# Shaping a minibinder against a bacterial flavodoxin/nitric oxide synthase protein

Target sequence: MKTLIIYDSVFGNTEKVAKAISKAFAKEVEIAKVSEVKIEQLCGLNLLIVGSPTRAFRPTKELTAFLREIPENSLKKVRIAAFDTRVDVKELNNKLLTNMVKFLGYAAKPIANLLSQKGGKQVIDPEGFIVLGEKGPLKEGEVERVKTWVENIKSKLL

Starting binder sequence: QLTSAEEFEAPLEELLDFMEPVNPERVEKFRRRLQEIRNGGYSPEESKEEIIAAFGDFADEDEDDVEEQIWEYARQ

Computed backbone of the complex, before any changes:
């Protein structure tokens, strides 16, 4: 099983999640920030995990651009999973943000959609990990949720 | 029970009003695109998809600015 984790991170929270995912897989896993990844690294993968912070209700621009450059159908034999880091909009008590997130969502769904458009087959629903504010930190317990999420992915690959 | 593009457009216009003093040309460009979508004869669902895509393009022009303005609005 060859796994690649690609992520972007602005304040370090998404990087912490990506590293926790890598640790939970333990072996046959590579992790790369989107600024350091090349399309050639997608060759021969069994599983591609992609994550981004949610910024302006979307993945980062750099990650989105990279995903759009993936050749059509190049992921047809690859299982995919997407994650984001997000502020829980309900906790902000802000009507504009609540209404905006209803229609725009968070970053993980657009990531999963882009990967599927390139031929990838979703292994699990997109997941969000909670940060407590614009710059973090991660909510208590989120690293444990990452471990559970990885176990769920592994179970669906069997 | 308004789940149309109109329900989404109201909060979007509020954000754009907040951003206009900071970047009037960018906001005007995006508003022009929104008007094009409104006039394009789309179904309600197609309009929603077009507006979401247009917002993505708007944010991609200067992601840090859009993110900063969203948070400044949220802190009011």
């Amino acid at each position: 099983m060859k796994t690649l984790i690609i992520y972007d991170s602005v304040f370090g929270n998404t990087e912490k999640v990506a590293k926790a995912i890598s640790k939970a897989f333990a072996k046959e896993v590579e992790i790369a920030k989107v600024s350091e990844v090349k399309i050639e690294q997608l060759c021969g993968l069994n599983l591609l995990i992609v994550g981004s912070p949610t910024r302006a209700f979307r993945p980062t621009k750099e990650l989105t651009a990279f995903l759009r450059e993936i050749p059509e159908n190049s992921l047809k034999k690859v299982r995919i999973a997407a994650f984001d880091t997000r502020v829980d909009v309900k906790e902000l008590n802000n009507k504009l943000l609540t209404n905006m997130v209803k229609f725009l969502g968070y970053a993980a769904k657009p990531i999963a959609n882009l990967l599927s458009q390139k031929g990838g087959k979703q292994v699990i629903d997109p997941e969000g990990f909670i940060v407590l504010g614009e710059k973090g930190p991660l909510k208590e317990g989120e690293v444990e949720r990452v471990k559970t999420w990885v176990e769920n992915i592994k179970s669906k690959l069997l | 029970q308004l789940t149309s593009a109109e329900e989404f457009e109201a909060p979007l216009e509020e954000l754009l009003d907040f951003m206009e003093p900071v970047n009037p040309e960018r906001v005007e460009k995006f508003r022009r695109r929104l008007q094009e979508i409104r006039n394009g004869g789309y179904s309600p669902e197609e309009s929603k998809e077009e507006i979401i895509a247009a917002f993505g393009d708007f944010a991609d022009e200067d992601e840090d600015d859009v993110e900063e303005q969203i948070w400044e609005y949220a802190r009011q």

The target is a bacterial flavodoxin/nitric oxide synthase protein, or possibly one domain of it. Its site combines a hydrophobic helical patch (Leu92, Leu96, Leu97, Met100, Phe103 and Leu104) with a positively charged stretch, mostly loop, from Arg55 to Lys61. Target Val87 and Glu134 lie on nearby loops. The 76-residue binder meets this surface with helices 1, 3 and 4.

All structures and outcomes here are computed predictions, and no binding has been measured. Each mutant is compared with the parent sequence, meaning the best design so far, and every change is in the binder.

## The target loop and the edge of helix 1

Q: Is threonine in place of Glu67 a gain, a loss or neutral for binding?

A: A large predicted loss. Binder Glu67, on helix 4, lies against target Arg55 and hydrogen-bonds to the backbone of target Ala56. The mutant has no reliable placement on the target, perhaps because the short, branched threonine cannot reach that backbone. Glu67 stays.

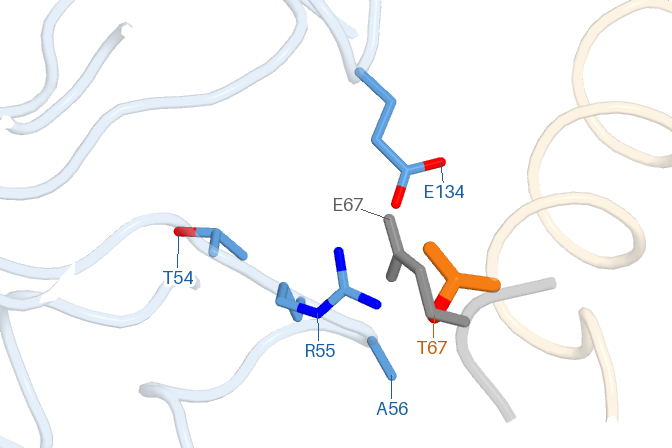
Threonine (orange) in place of Glu67 (gray), with target Thr54, Arg55, Ala56 and Glu134 in blue. These views use one predicted model apiece and draw its polar contacts as dashes; the text follows the consensus of the predictions, so the two can differ.

Q: What is the call on proline in place of Ser4: keep, cut or indifferent?

A: Keep; predicted binding improves. Either residue only grazes target Phe103, and binder Val66 loses its packing against target Ala56, so the contacts do not explain the gain. Proline may help organize the beginning of helix 1. This mutant becomes the parent sequence.

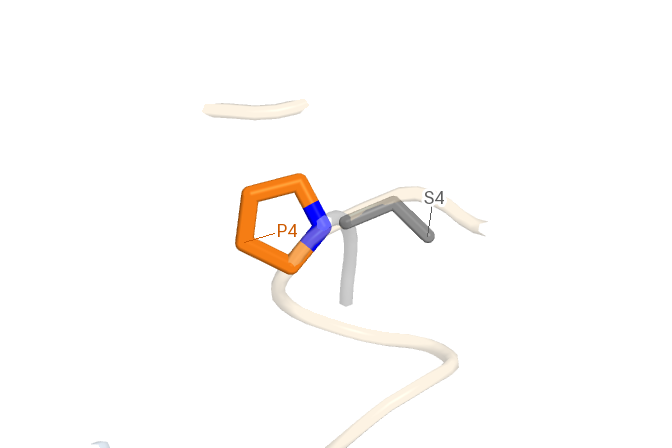
Proline in place of Ser4, with no target residue near enough to be drawn.

## The hydrophobic patch and its borders

Q: Is binding enhanced by threonine in place of Leu15 together with arginine in place of Lys48?

A: No, it is predicted to be greatly diminished. Leu15 on binder helix 1 rests against target Met100, and Lys48 on helix 3 against target Phe103. The mutant cannot be docked with confidence. Trading leucine for a smaller, polar residue may weaken the hydrophobic face, but either change could be responsible. Both are dropped.

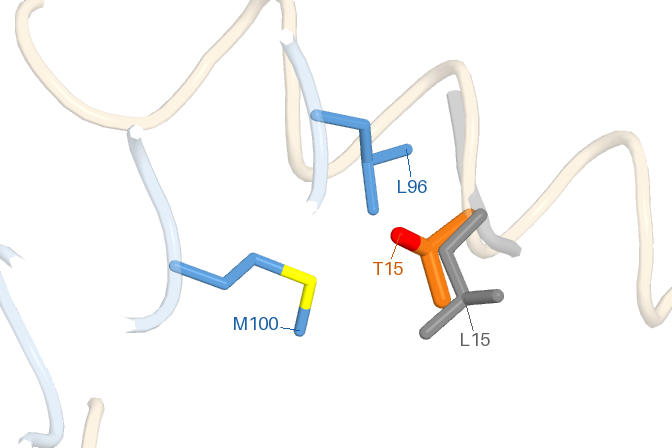
Threonine in place of Leu15, laid onto the parent's pose beside target Leu96 and Met100.

Q: What happens to affinity with leucine in place of Ala59 and isoleucine in place of Arg75?

A: Predicted affinity falls sharply. Binder Ala59, on helix 3, brushes target Ala56 and Arg58, while Arg75 on helix 4 forms a salt bridge with target Glu134. No convincing complex emerges for the mutant. Leucine may crowd the loop, and isoleucine cannot form the bridge. The parent sequence stands.

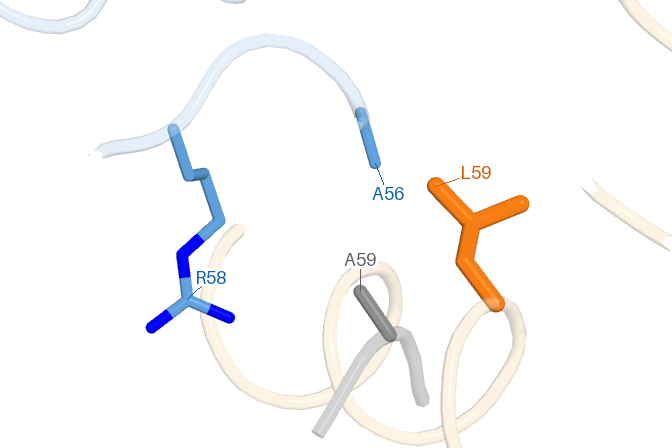
Leucine in place of Ala59, near target Ala56 and Arg58.

Q: Does the binder lose affinity with leucine in place of Phe8 and methionine in place of Trp71?

A: Yes, a large loss is predicted. Phe8 on binder helix 1 nestles among target Met100, Phe103 and Leu104, and Trp71 on helix 4 covers target Val87, Leu92 and Glu134. The mutant's position is uncertain. Both replacements are hydrophobic, but they may fill less space than these surfaces need. Neither is kept.

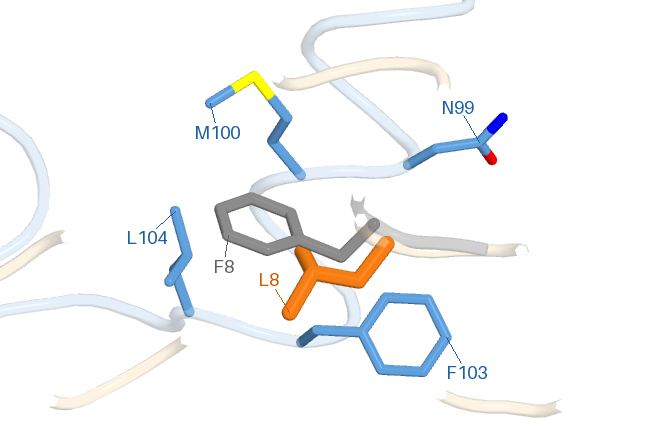
Leucine in place of Phe8, with target Asn99, Met100, Phe103 and Leu104.

Q: Consider leucine in place of Phe55 and isoleucine in place of Asp60. Worth it?

A: Probably not; binding is predicted to fall steeply. On helix 3, binder Phe55 contacts target Ala56, Met100 and Leu104. Binder Asp60 pairs with target Arg58 and meets target Lys61 through packing and a backbone hydrogen bond. The mutant finds no dependable fit, plausibly because it gives up both a ring and a complementary charge. It is set aside.

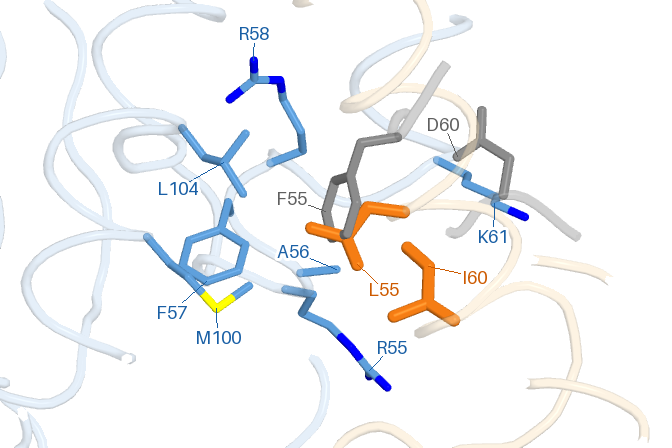
Leucine in place of Phe55 and isoleucine in place of Asp60, with target residues including Ala56, Arg58, Lys61, Met100 and Leu104.

## Helices 3 and 4 along the charged loops

Q: How should glutamine in place of Glu67, with leucine in place of Tyr73, be labelled: gain, loss or neutral?

A: A predicted gain. Binder Gln67 preserves the packing on target Arg55 and the bond to the target Ala56 backbone, and adds a hydrogen bond to target Glu134. Glutamine has glutamate's reach, but its neutral amide can donate a hydrogen bond to an acid.

Further along helix 4, Leu73 touches target Leu96, as tyrosine does. Binder Trp71 gains target Leu97, while binder Ile52 and Phe55 lose target Leu104 and Met100, respectively. The new bond is a plausible explanation, though neither change is tested alone. Both enter the parent sequence.

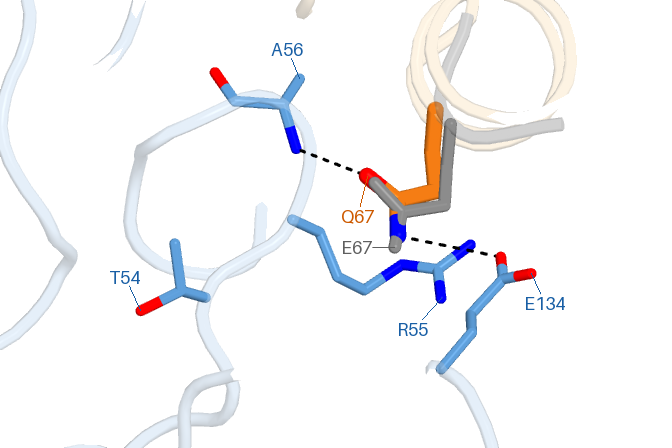
Glutamine in place of Glu67, with target Thr54, Arg55, Ala56 and Glu134.

Q: Aspartate in place of Gly56 and aspartate in place of Gln67: keep, cut or indifferent?

A: Cut; modelled binding worsens greatly. Binder Gly56 on helix 3 hardly reaches target Arg58, whereas Asp56 forms a salt bridge with it. Binder Asp67 bridges to target Arg55 and retains the backbone bond, but now puts a negative charge beside target Glu134 instead of bonding to it.

Packing also shifts: binder Lys48, Phe55 and Trp71 lose target Phe103, Ala56 and Leu92, respectively, while other contacts form. Repulsion and a disturbed fit may outweigh the added salt bridges.

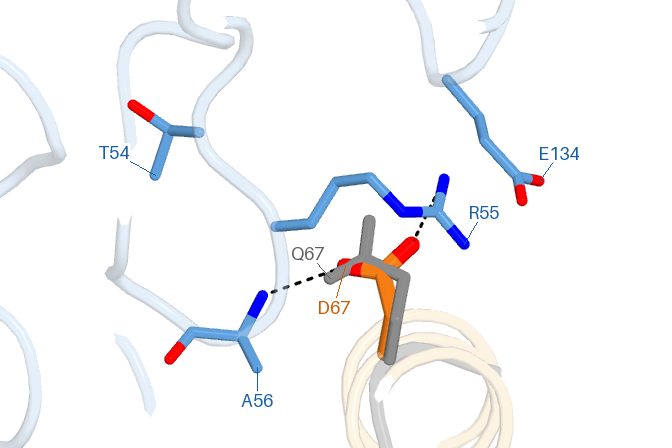
Aspartate in place of Gln67, with target Thr54, Arg55, Ala56 and Glu134.

Q: Does glutamate in place of Asp60 enhance binding?

A: No, predicted binding is diminished. Binder Glu60 keeps the bridge to target Arg58 and the backbone bond to target Lys61, and adds a bridge to target Arg68. However, it no longer packs against Lys61, suggesting that the shorter acid fits more snugly. Asp60 stays.

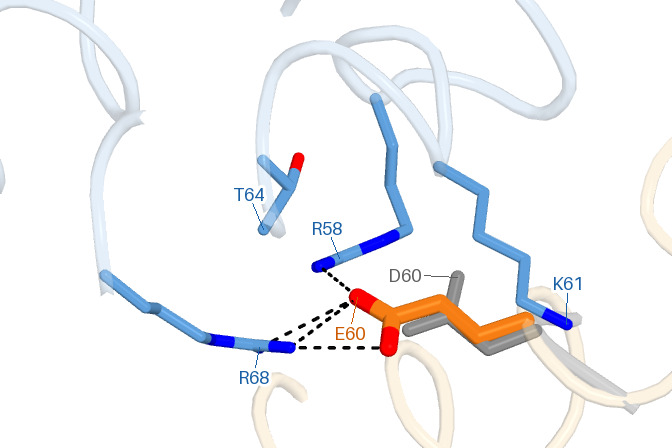
Glutamate in place of Asp60, with target Arg58, Lys61, Thr64 and Arg68.

Q: How does affinity respond to methionine in place of Ala59 and aspartate in place of Leu73?

A: Computed affinity drops steeply. In the parent sequence, Ala59 skims target Ala56 and Arg58, and binder Leu73 leans on target Leu96. The mutant has no trustworthy bound arrangement. Bulk beside the loop or a charge against leucine could each explain this, and neither change is retained.

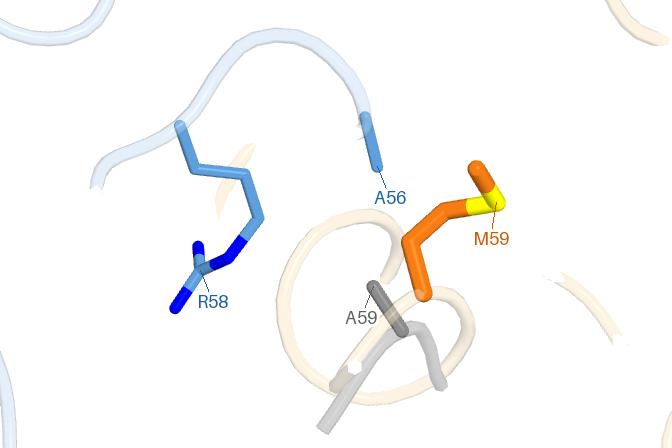
Methionine in place of Ala59, laid onto the parent's pose near target Ala56 and Arg58.

## Around binder positions 55, 71 and 74

Q: Does methionine in place of Ala74 cost affinity?

A: Yes, the predicted cost is large. Ala74 on binder helix 4 touches target Leu97 and makes a backbone hydrogen bond to target Asn94. Methionine reaches target Leu92 as well as Leu97, but that bond disappears. Farther away, binder Asp60 loses its salt bridge and backbone bond, and binder Glu68 comes near the like-charged target Glu134. The larger side chain seems to shift the whole binder, so Ala74 stays.

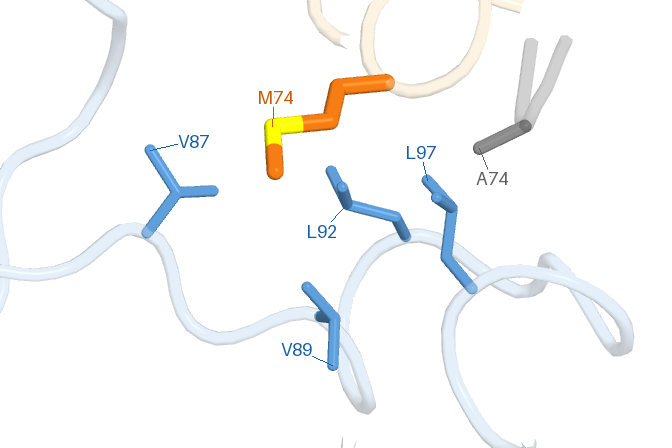
Methionine in place of Ala74, with the parent laid onto the new pose near target Val87, Val89, Leu92 and Leu97.

Q: Is it worth putting leucine in place of Phe55 and tryptophan in place of Arg75?

A: Probably not; much weaker binding is expected. Binder Phe55 now sits against target Ala56 and Leu104, while binder Arg75 makes only glancing contact with target Glu134. The mutant cannot be placed reliably. Both mutants containing Leu55 fare badly, which hints that a ring matters here, though each carries another change. The parent sequence stands.

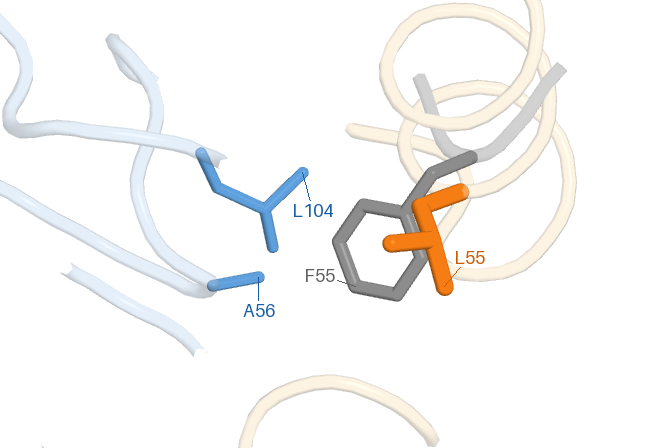
Leucine in place of Phe55, laid onto the parent's pose beside target Ala56 and Leu104.

Q: Tyrosine in place of Phe55: gain, loss or neutral?

A: A loss in predicted binding. Binder Tyr55 keeps target Leu104, reaches target Arg58, and exchanges packing on target Ala56 for a hydrogen bond to its backbone. Meanwhile, binder Lys48, Ile51 and Ile52 all lose their packing against target Phe103. Accommodating the hydroxyl may draw helix 3 off that ring. The change is dropped.

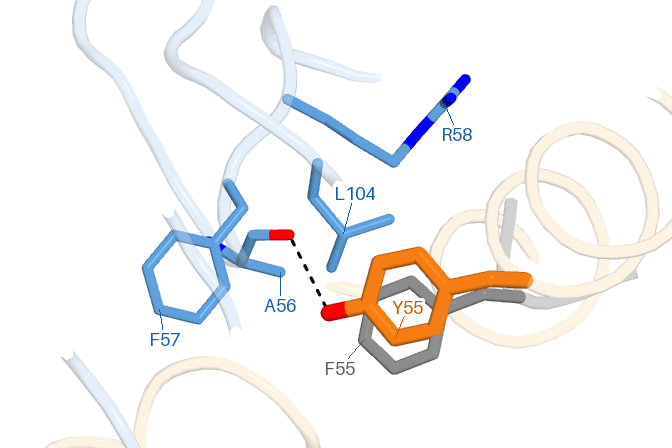
Tyrosine in place of Phe55, with target Ala56, Phe57, Arg58 and Leu104.

Q: What is the verdict on arginine in place of Trp71: keep, cut or indifferent?

A: Cut; predicted binding is far worse. Binder Trp71 spans target Val87, Leu92, Leu97 and Glu134, and without it no clear binding mode emerges. Arginine could in principle pair with the glutamate, but it is probably a poor substitute for a broad ring on this mostly nonpolar surface.

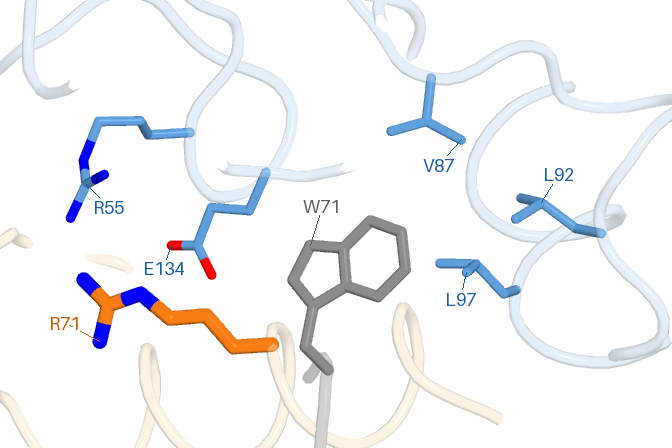
Arginine in place of Trp71, with target Arg55, Val87, Leu92, Leu97 and Glu134.

## From the basic loop to the helical patch

Q: Is binding enhanced with glutamine in place of Gly56 and tryptophan in place of Val66?

A: No, a large decline is predicted. Binder Gly56 lies just within reach of target Arg58, and Val66 on helix 4 just within reach of target Ala56. The mutant's docking is unresolved. Both changes add bulk, and light contact need not mean spare room. Neither is carried forward.

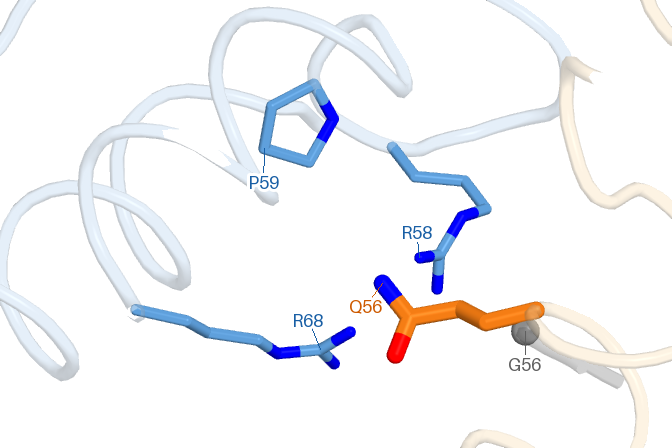
Glutamine in place of Gly56, laid onto the parent's pose near target Arg58, Pro59 and Arg68.

Q: What happens to affinity with tyrosine in place of Glu63 and glutamate in place of Arg75?

A: Modelled affinity falls a long way. Glu63 on binder helix 4 packs against target Arg55 and Thr60, forms a salt bridge with that arginine and hydrogen-bonds to the target Lys61 backbone. Tyrosine preserves only the packing. Binder Glu75 has no stable partner, where arginine grazes target Glu134.

Binder Gln67 also loses its bond to Glu134, and binder Phe55 and Asp60 lose some packing. The missing polar contacts are a likely cause, although the changes are not separated. Both are discarded.

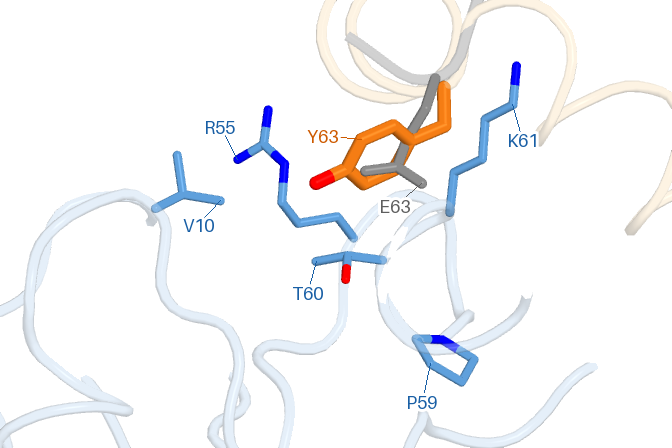
Tyrosine in place of Glu63, with target residues including Arg55, Pro59, Thr60 and Lys61.

Q: Does the mutant with alanine in place of Pro11 and tryptophan in place of Phe55 lose affinity?

A: No, it is predicted to gain affinity. Binder Trp55 keeps the packing on target Ala56 and Leu104, adds target Met100 and hydrogen-bonds to the Ala56 backbone. Unlike the tyrosine mutant, this one makes that bond with helix 3 still against target Phe103.

Binder Ala11 retains proline's contact with target Leu96 but not with Met100, and may make helix 1 more regular. Either change could contribute, and both are kept.

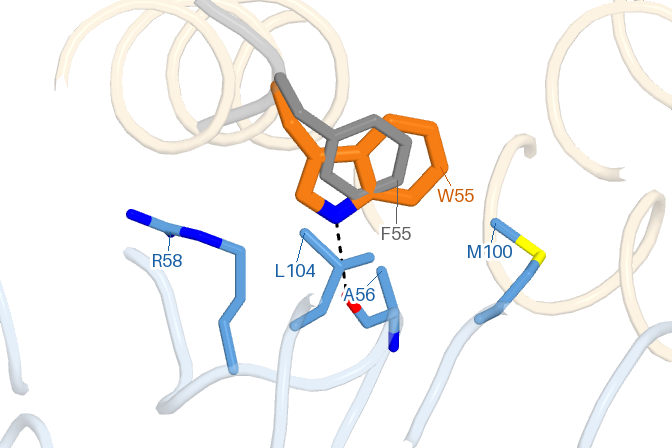
Tryptophan in place of Phe55, with target Ala56, Arg58, Met100 and Leu104.

## The whole interface

The best design carries Pro4, Ala11, Trp55, Gln67 and Leu73. It is predicted to bind far better than the starting binder, with a confidently modelled interface.

Final binder sequence: QLTPAEEFEAALEELLDFMEPVNPERVEKFRRRLQEIRNGGYSPEESKEEIIAAWGDFADEDEDDVQEQIWELARQ

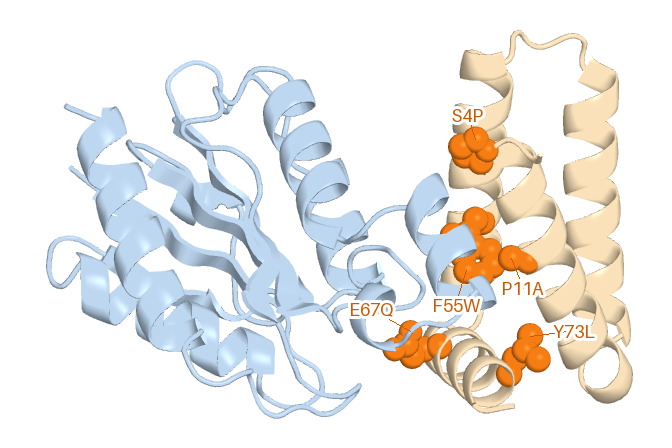
The final complex, with the target in pale blue, the binder in pale orange and side chains that differ from the start as orange spheres.

The predictions favor broad hydrophobic coverage of the target's helical patch. Binder Phe8, Trp55 and Trp71 supply large rings, supported by Leu15, Ile51, Ile52, Leu73 and the packing of Lys48. Position 74 does better with alanine than with the longer methionine.

Along the basic stretch, they favor binder Asp60, Glu63 and Asp64 facing target Arg58 and Arg55. Binder position 67 appears to suit a long, neutral polar side chain that reaches both the target Ala56 backbone and Glu134.

They disfavor arginine at binder position 71, threonine at 67, tyrosine at 55 and a longer acid at 60. Less certainly, since the evidence comes from paired changes, they discourage leucine at 55 and added bulk at 56, 59 and 66. On this target, a new hydrogen bond or salt bridge looks most promising when the surrounding packing largely survives.